Interviewer: The target is an HK97 gp10 family phage protein from Cetobacterium: MSLDKLSKDLMKLANSINNGKDSKEFLRKSGNKLKNKTLSVAKSRVNESTGNYIKSIKRGKVYDFKGALAVRTYSTAPHAHLIEYGYIKKDRTGKEHGFQRGKHVFMTAQKDFEDEFYNDTQNFIDDVLMKNEFK

The starting minibinder is: MKLEEFIEKLAEEAAERLVQMEPLSDTEVVLVAGPFSEYMIPALLMIQRAMDETDDEEERKELEELKKEVRKIFKEAYKEAAKERR

Modelled complex:
């Protein structure tokens, strides 16, 4: 058996694992962690009387993203981009009255989760390797 | 092709194609872990098999270092991709 054939067989195995039940579960769990971090930042930075922005923050379904499994954390609120990046304040006539700085809820949550996601991914890979090394 | 040469080729392909945590819109972050496992798993398994098959202690030591280098390359690529996203 050539090295090229062996490497192709191992890449097929990795791809099968990567698209399997364990990978989907890993992504759902990771997406929930990112959602929870996003909610924490939102609660600390966003003043709202209704809670509508907080309620709008969701974890999506696992889906195919450019050939790999993925999950997203997102907001359904129509004003979410204004909260994230800020906006020019206007009165009822459209006249400008200054600028509201962005709260950067998603950007901050992303940065704060970065190391944890890498570590969780490595632990997932190590678990997969342990299972296959014993078989 | 030698095992070390193959692993280096995999690492180069992974670095070119590594998919990150990606903001897709103003209020959306995507977590993608597939590229890590797609490239990292076969590389580590190939190295481990070579380590198990050799009786040469010096070769085993070199393979252990290659294994560490693979993990380091992927970690650096992940951190760099995350930085670009910000």
């Amino acid at each position: 058996m050539s090295l090229d054939k062996l490497s192709k067989d191992l890449m097929k195995l990795a791809n099968s694992i990567n698209n399997g039940k364990d990978s989907k579960e890993f992504l759902r769990k990771s997406g929930n962690k990112l959602k929870n971090k996003t909610l924490s930042v939102a609660k600390s930075r966003v003043n709202e009387s209704t809670g509508n922005y907080i309620k709008s923050i969701k974890r999506g379904k696992v889906y195919d993203f450019k050939g790999a499994l993925a999950v997203r954390t997102y907001s359904t609120a129509p004003h979410a981009h204004l909260i994230e990046y800020g906006y020019i304040k206007k009165d009822r006539t459209g006249k400008e009255h200054g600028f509201q700085r962005g709260k950067h809820v998603f950007m901050t949550a992303q940065k704060d989760f970065e190391d944890e996601f890498y570590n969780d991914t490595q632990n997932f890979i190590d678990d997969v390797l342990m299972k296959n090394e014993f078989k | 092709m030698k095992l070390e040469e193959f692993i280096e080729k995999l690492a180069e392909e992974a670095a070119e194609r590594l998919v990150q945590m990606e903001p897709l819109s103003d209020t959306e972050v995507v977590l993608v872990a597939g590229p890590f496992s797609e490239y990292m798993i076969p590389a580590l398994l190939m190295i481990q098999r070579a380590m198990d098959e050799t009786d040469d202690e010096e070769e085993r030591k070199e393979l252990e270092e290659l294994k560490k280098e693979v993990r380091k390359i992927f970690k650096e690529a992940y951190k760099e991709a995350a930085k670009e996203r910000r």

Designer: Every structure and outcome here comes from computation, with nothing measured.

Interviewer: The first round makes two binder swaps, Phe36→Ile and Arg85→Ser. Phe36 rests on target Tyr118 and Thr121, while Arg85 grazes target Gln110. What happens?

Designer: The pair is predicted to be beneficial and becomes the template, the design to beat. Ile36 keeps both contacts, and Ser85 has no steady partner. A compact hydrophobic side chain seems sufficient at 36, though either swap could explain the gain.

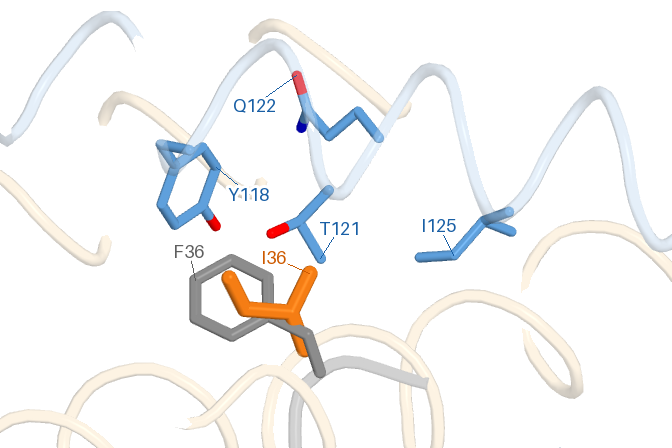
Phe36→Ile beside target Tyr118 and Thr121, with the old side chain gray, the new one orange and target residues blue. In every panel, a dashed line is a polar contact in that particular model; the description keeps to bonds found in a majority of the models.

Interviewer: Next is Gln48→Tyr, in the binder's second helix, where the glutamine touches target Lys135.

Designer: That is predicted to be neutral, so the template stays. The ring adds contact with target Phe134, but apparently gains little from it.

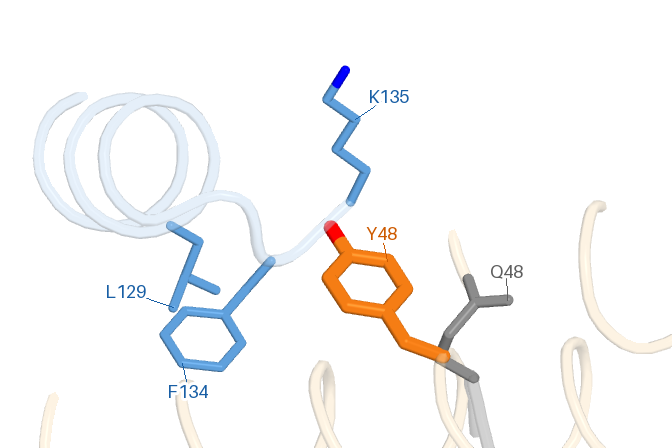
Gln48→Tyr near target Phe134 and Lys135.

Interviewer: What about Leu18→Lys with Arg86→Phe? Leu18 brushes target Tyr118, and Arg86 forms a salt bridge with target Glu114.

Designer: The modelled interaction gets much weaker, with no reliable placement of the binder. Phenylalanine cannot form that bridge, and lysine may disturb the first helix's packing.

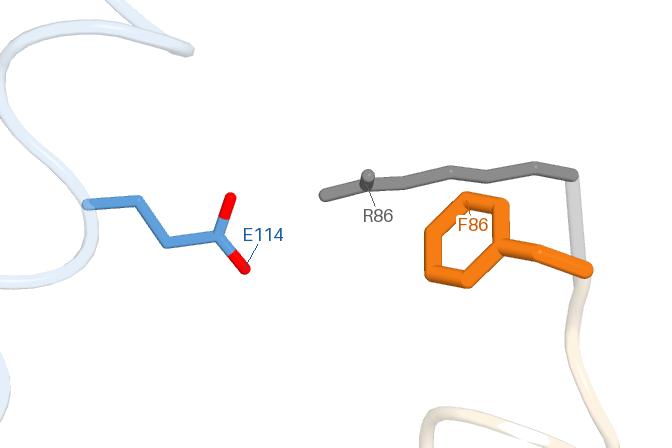
Arg86→Phe beside target Glu114.

Interviewer: And Leu10→Glu with Ile41→Lys? Leu10 skims target Ser7 and Met11; Ile41 sits against target Ala14, Ile125 and Leu129.

Designer: They are computed to be strongly unfavorable, and the binder's position becomes uncertain. Both replace hydrocarbon with charge, probably a costly exchange in the greasy patch around 41.

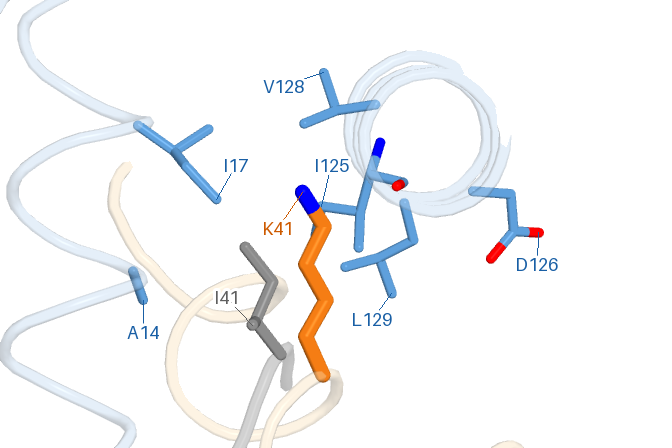
Ile41→Lys, overlaid on the template's pose, near target Ala14, Ile125 and Leu129.

Interviewer: Now Glu28→Pro and Tyr78→Phe. Glu28, on the binder's strand, pairs with target Arg72 and touches Tyr74. Tyr78 lies on target Glu114 and Tyr118, hydrogen-bonding to the glutamate.

Designer: This comes out far behind in the prediction. Pro28 shifts toward target Ala80, Glu84 and Phe106, and binder Thr27 loses its backbone bond to target Ser75. Phe78 retains only Tyr118. Proline may distort the strand, though the missing hydroxyl could also matter.

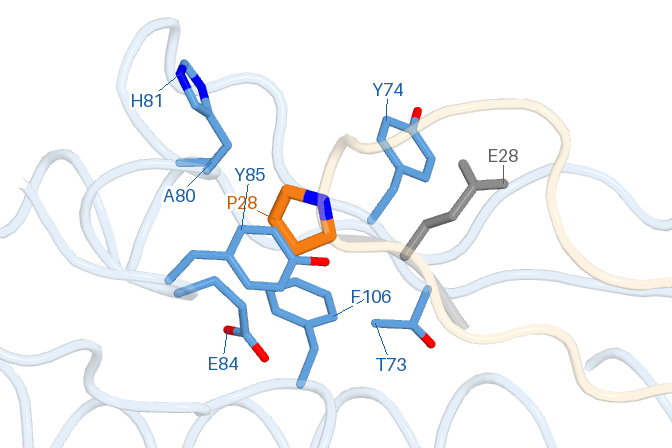
Glu28→Pro near target Tyr74, Ala80, Glu84 and Phe106.

Interviewer: How about Val30→Ile with Leu45→Val? Val30, on the strand, meets target Phe65; Leu45, in the second helix, meets target Leu10 and Phe134.

Designer: They are predicted to boost binding, and both enter the template. Each keeps its partners, while binder Tyr78 gains target Phe117. Adjusting size while staying hydrophobic may improve the fit, but neither swap is isolated.

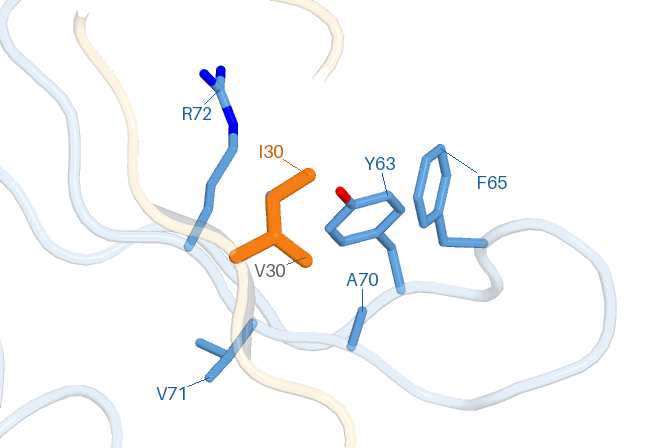
Val30→Ile near target Phe65, Ala70 and Val71.

Interviewer: Then Leu44→Met and Ala82→Pro. Leu44 leans on target Leu129, and Ala82 just reaches target Gln110 and Glu114.

Designer: The modelled interaction gets weaker. Met44 still meets Leu129, but Pro82 has no lasting contact, and binder Ser85 loses a hydrogen bond to Gln110. Proline plausibly disrupts the end of the third helix.

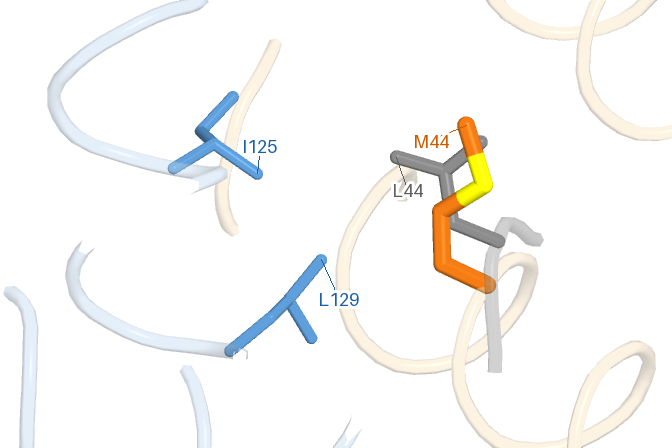
Leu44→Met beside target Ile125 and Leu129.

Interviewer: What does Ala82→Met do alone, from that same light contact with target Gln110 and Glu114?

Designer: It is computed to be favorable and joins the template. Met82 hardly touches those residues either, so its own contacts don't explain the gain. Elsewhere, binder Leu24 picks up Gln110 and binder Thr27 picks up target Phe106, suggesting an indirect effect.

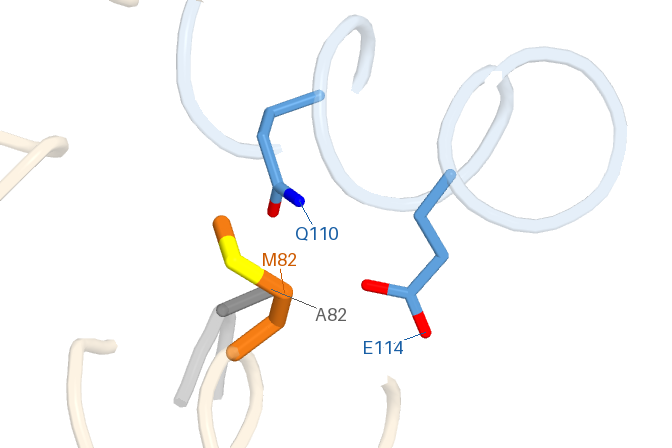
Ala82→Met near target Gln110 and Glu114.

Interviewer: Take Ser25→Trp with Leu31→Trp. Ser25, in a loop, grazes target Tyr85. Leu31 nestles among target Ser30, Leu34, Val71, Phe113 and Phe117, bonding to Val71's backbone.

Designer: The combination is predicted to diminish binding. Trp25 gains a backbone hydrogen bond to Tyr85. Trp31 keeps its backbone bond, but trades side-chain contact with Ser30 and Val71 for target Gln110 and Glu114. It may be too bulky for the leucine's pocket.

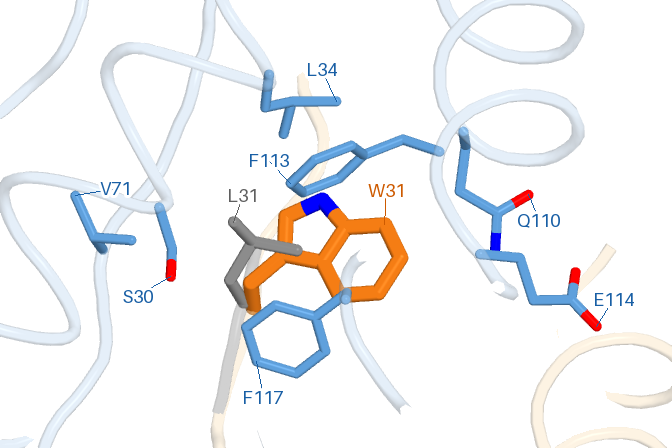
Leu31→Trp among target Leu34, Val71, Phe113 and Phe117.

Interviewer: And Asp52→Tyr with Lys75→Ser? Asp52 has no steady partner on the target, while Lys75 lies along target Tyr118 and makes a backbone hydrogen bond with it.

Designer: These are predicted to be strongly deleterious. Tyr52 stays clear of the target. Ser75 still touches Tyr118 but exchanges that bond for one to target Gln122. Lysine's long chain may cover the ring better, although position 52 could affect the fold.

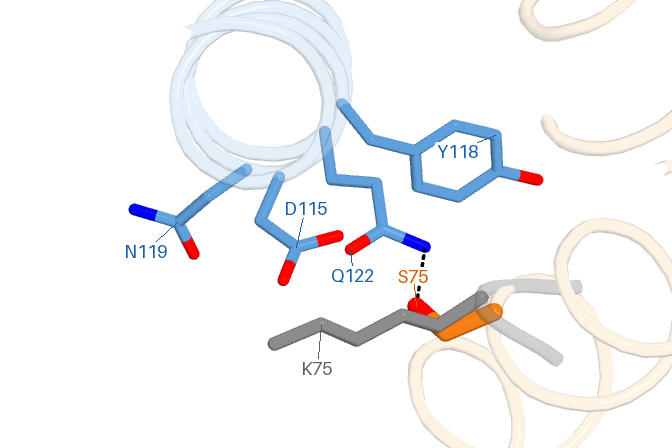
Lys75→Ser near target Tyr118 and Gln122.

Interviewer: Next, Pro42→Lys by itself. That proline in the second helix presses on target Leu10.

Designer: Predicted binding falls sharply, and no dependable arrangement emerges. A long, charged side chain probably fits poorly against this hydrophobic surface, and proline may also help shape the helix.

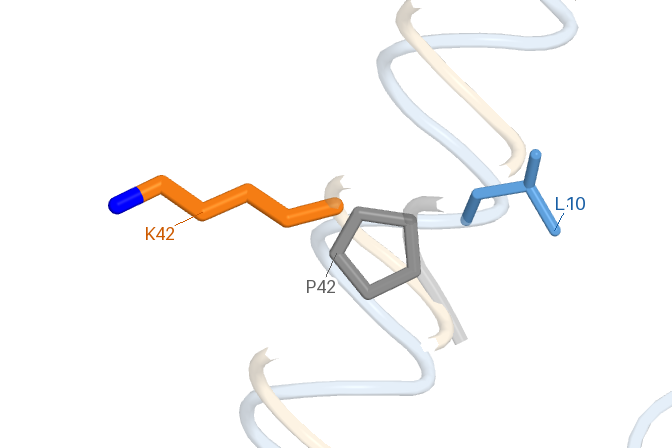
Pro42→Lys beside target Leu10.

Interviewer: What about Leu24→Val, in the loop before the strand? The leucine touches target Gln110.

Designer: It comes out far behind in the prediction. Val24 loses steady contact, and binder Met21 moves from target Phe65 and Lys66 to Gln110 and Glu114. Valine seems too short to anchor the loop.

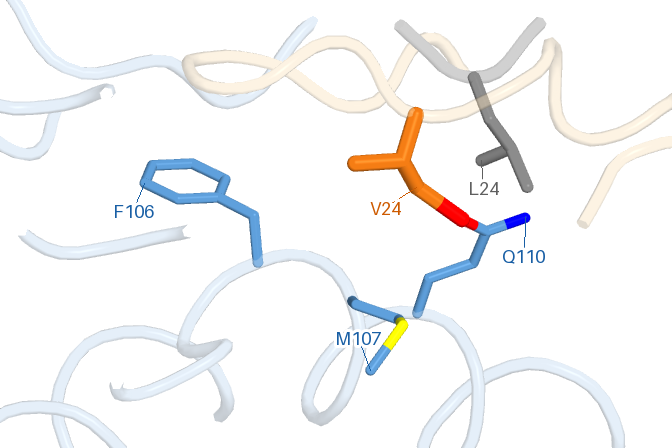
Leu24→Val near target Phe106, Met107 and Gln110.

Interviewer: Now Ile30→Val with Tyr78→Ile. Ile30 rests on target Phe65, and Tyr78 on target Glu114 and Tyr118.

Designer: The modelled interaction gets far weaker. Val30 loses Phe65 and only skims the target's strands, while Ile78 loses Glu114. Earlier templates tolerate valine at 30, so I suspect the loss of tyrosine's reach, without being able to separate the two.

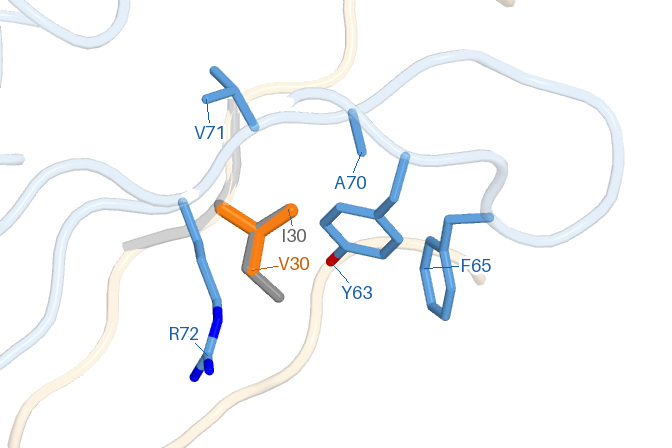
Ile30→Val near target Phe65, Ala70 and Val71.

Interviewer: In the third helix, what of Phe74→Leu and Met82→Asp? Phe74 contacts target Tyr118, and Met82 brushes target Gln110 and Glu114.

Designer: Together they are computed to be highly unfavorable, leaving the binder's placement unresolved. Leucine gives up aromatic contact, while aspartate is poor in helices and could repel Glu114.

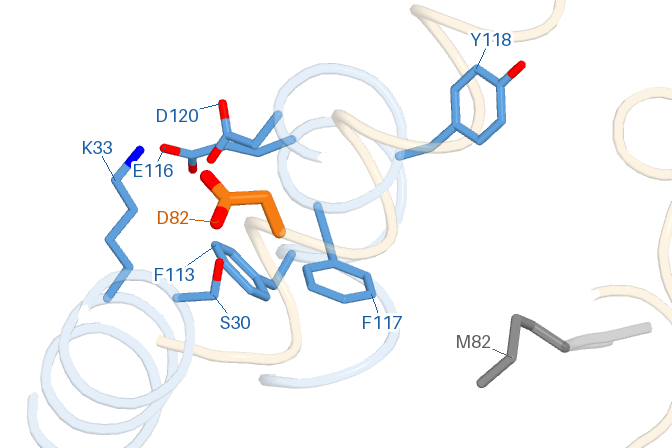
Met82→Asp, overlaid on the template's pose, with target Phe113, Glu116 and Phe117.

Interviewer: Then Ile36→His with Arg71→Met. Ile36 touches target Thr121. Arg71 forms a salt bridge with target Asp126 and also engages Tyr118 and Gln122.

Designer: They are predicted to diminish binding greatly, with no trustworthy model of the complex. Methionine cannot replace the charge pair, and histidine may be too polar where phenylalanine and isoleucine both fit.

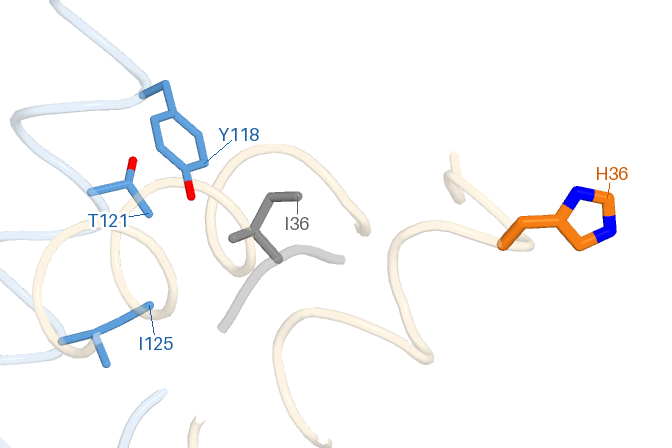
Ile36→His, overlaid on the template's pose, near target Tyr118, Thr121 and Ile125.

Interviewer: How do Glu28→Arg and Arg86→Ala fare? Glu28 pairs with target Arg72. Arg86 pairs with target Glu114 and also meets Gln110 and Lys111.

Designer: They are predicted to be deleterious. Arg28 still touches target Tyr74 but puts positive charge beside Arg72, and Ala86 holds no steady contact. Losing both salt bridges is the likely cost.

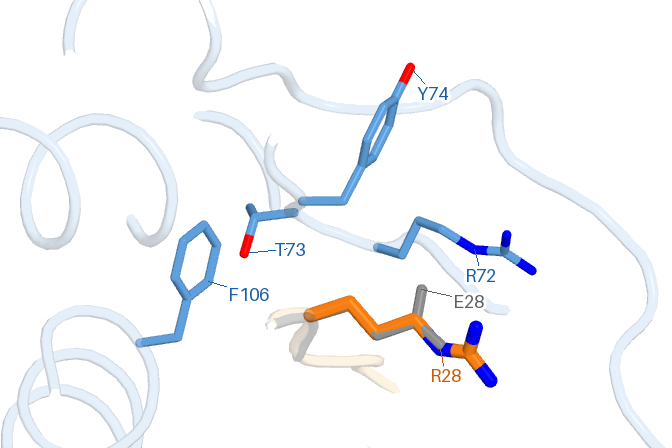
Glu28→Arg beside target Arg72 and Tyr74.

Interviewer: And Lys75→Tyr with Arg86→Ile? Lys75 lies on target Tyr118, and Arg86 has those same partners.

Designer: This variant comes out behind in the prediction. Tyr75 keeps Tyr118 and adds a hydrogen bond to target Asp115, but Ile86 loses the arginine's contacts. That loss may outweigh anything tyrosine offers.

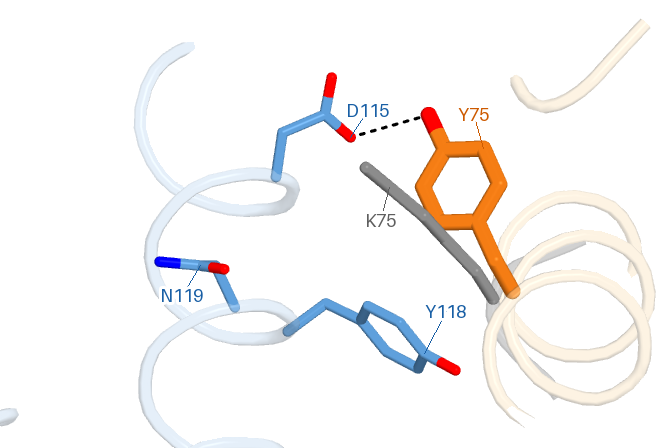
Lys75→Tyr near target Asp115 and Tyr118.

Interviewer: What about Glu22→Asp with Asp52→Pro? Glu22, in a loop, grazes target Phe65 and Lys66; Asp52 has no steady target contact.

Designer: The modelled interaction gets much weaker. Contacts at both positions are unchanged and explain little, though binder Phe74 loses target Tyr118 and binder Thr27 loses target Phe106. Proline may deform the second helix.

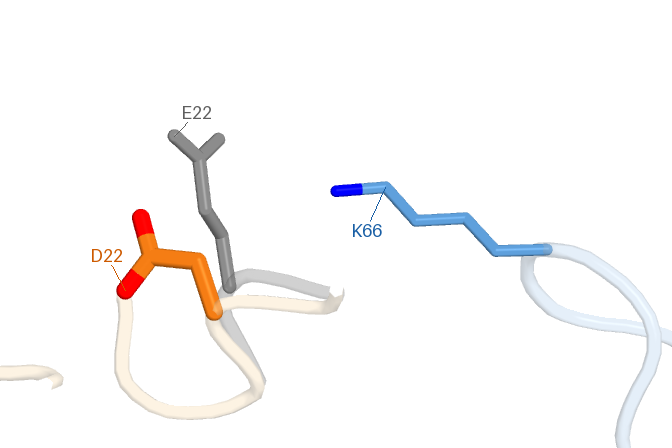
Glu22→Asp beside target Lys66.

Interviewer: Now Thr27→Asn with Gln48→Tyr. Thr27, just before the strand, touches target Ala80, His81, Glu84 and Phe106. Gln48 currently has no steady partner.

Designer: The pair is predicted to boost binding and becomes the template. Asn27 trades those contacts for hydrogen bonds to target Ser75's backbone, Tyr48 meets target Phe134 and Lys135, and binder Leu24 gains target Phe106 and Met107. Tyr48 alone is neutral on an earlier template, which hints that Asn27 helps by extending the strand pairing, but doesn't prove it.

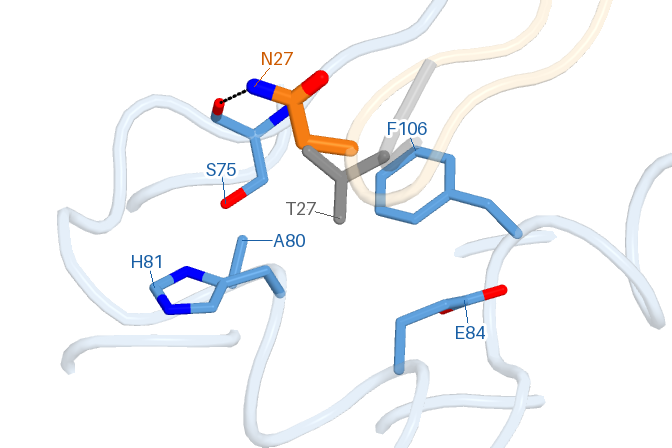
Thr27→Asn near target Ser75, Ala80, His81 and Phe106.

Interviewer: Which design is best overall?

Designer: That one, which comes out far ahead of the start in the prediction, with a confidently modelled interface. It carries Thr27→Asn, Val30→Ile, Phe36→Ile, Leu45→Val, Gln48→Tyr, Ala82→Met and Arg85→Ser.

Its sequence is: MKLEEFIEKLAEEAAERLVQMEPLSDNEVILVAGPISEYMIPALVMIYRAMDETDDEEERKELEELKKEVRKIFKEAYKEAMKESR

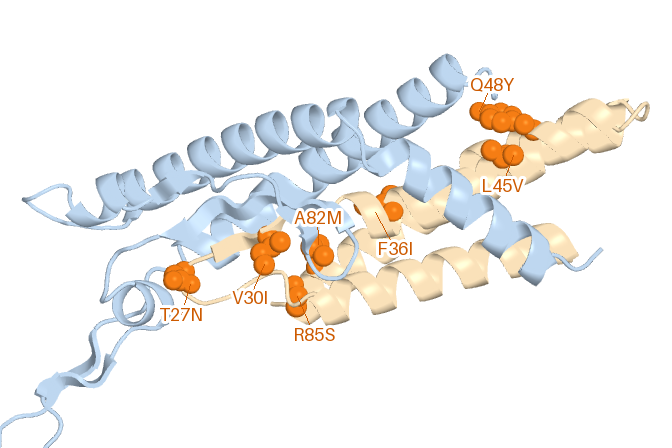
The final complex, with the target pale blue, the binder pale orange and side chains that differ from the start as orange spheres.

Interviewer: So what does this target want from a binder?

Designer: The predictions favor a strand whose backbone pairs with target Val71, Thr73 and Ser75, through binder Leu31, Val29 and Asn27. They favor medium-sized hydrophobic side chains along it, with binder Ile30 on target Phe65 and Leu31 beside target Phe113 and Phe117. The preceding loop appears to need leucine's reach at 24.

In the second helix, they favor nonpolar residues at 36, 41, 42, 44 and 45, facing target Leu10, Ala14, Thr121 and Leu129. In the third, binder Phe74, Lys75 and Tyr78 gather around target Tyr118, and methionine is preferred to alanine at 82. Complementary charges complete the interface: binder Glu28 with target Arg72, binder Arg71 with target Asp126, and binder Arg86 with target Glu114.

The predictions argue against charge in the hydrophobic patch, broken salt bridges, extra bulk at 31 and new prolines in the strand or helices. Those lessons mostly come from paired swaps; the clearest single warnings are lysine at 42 and valine at 24.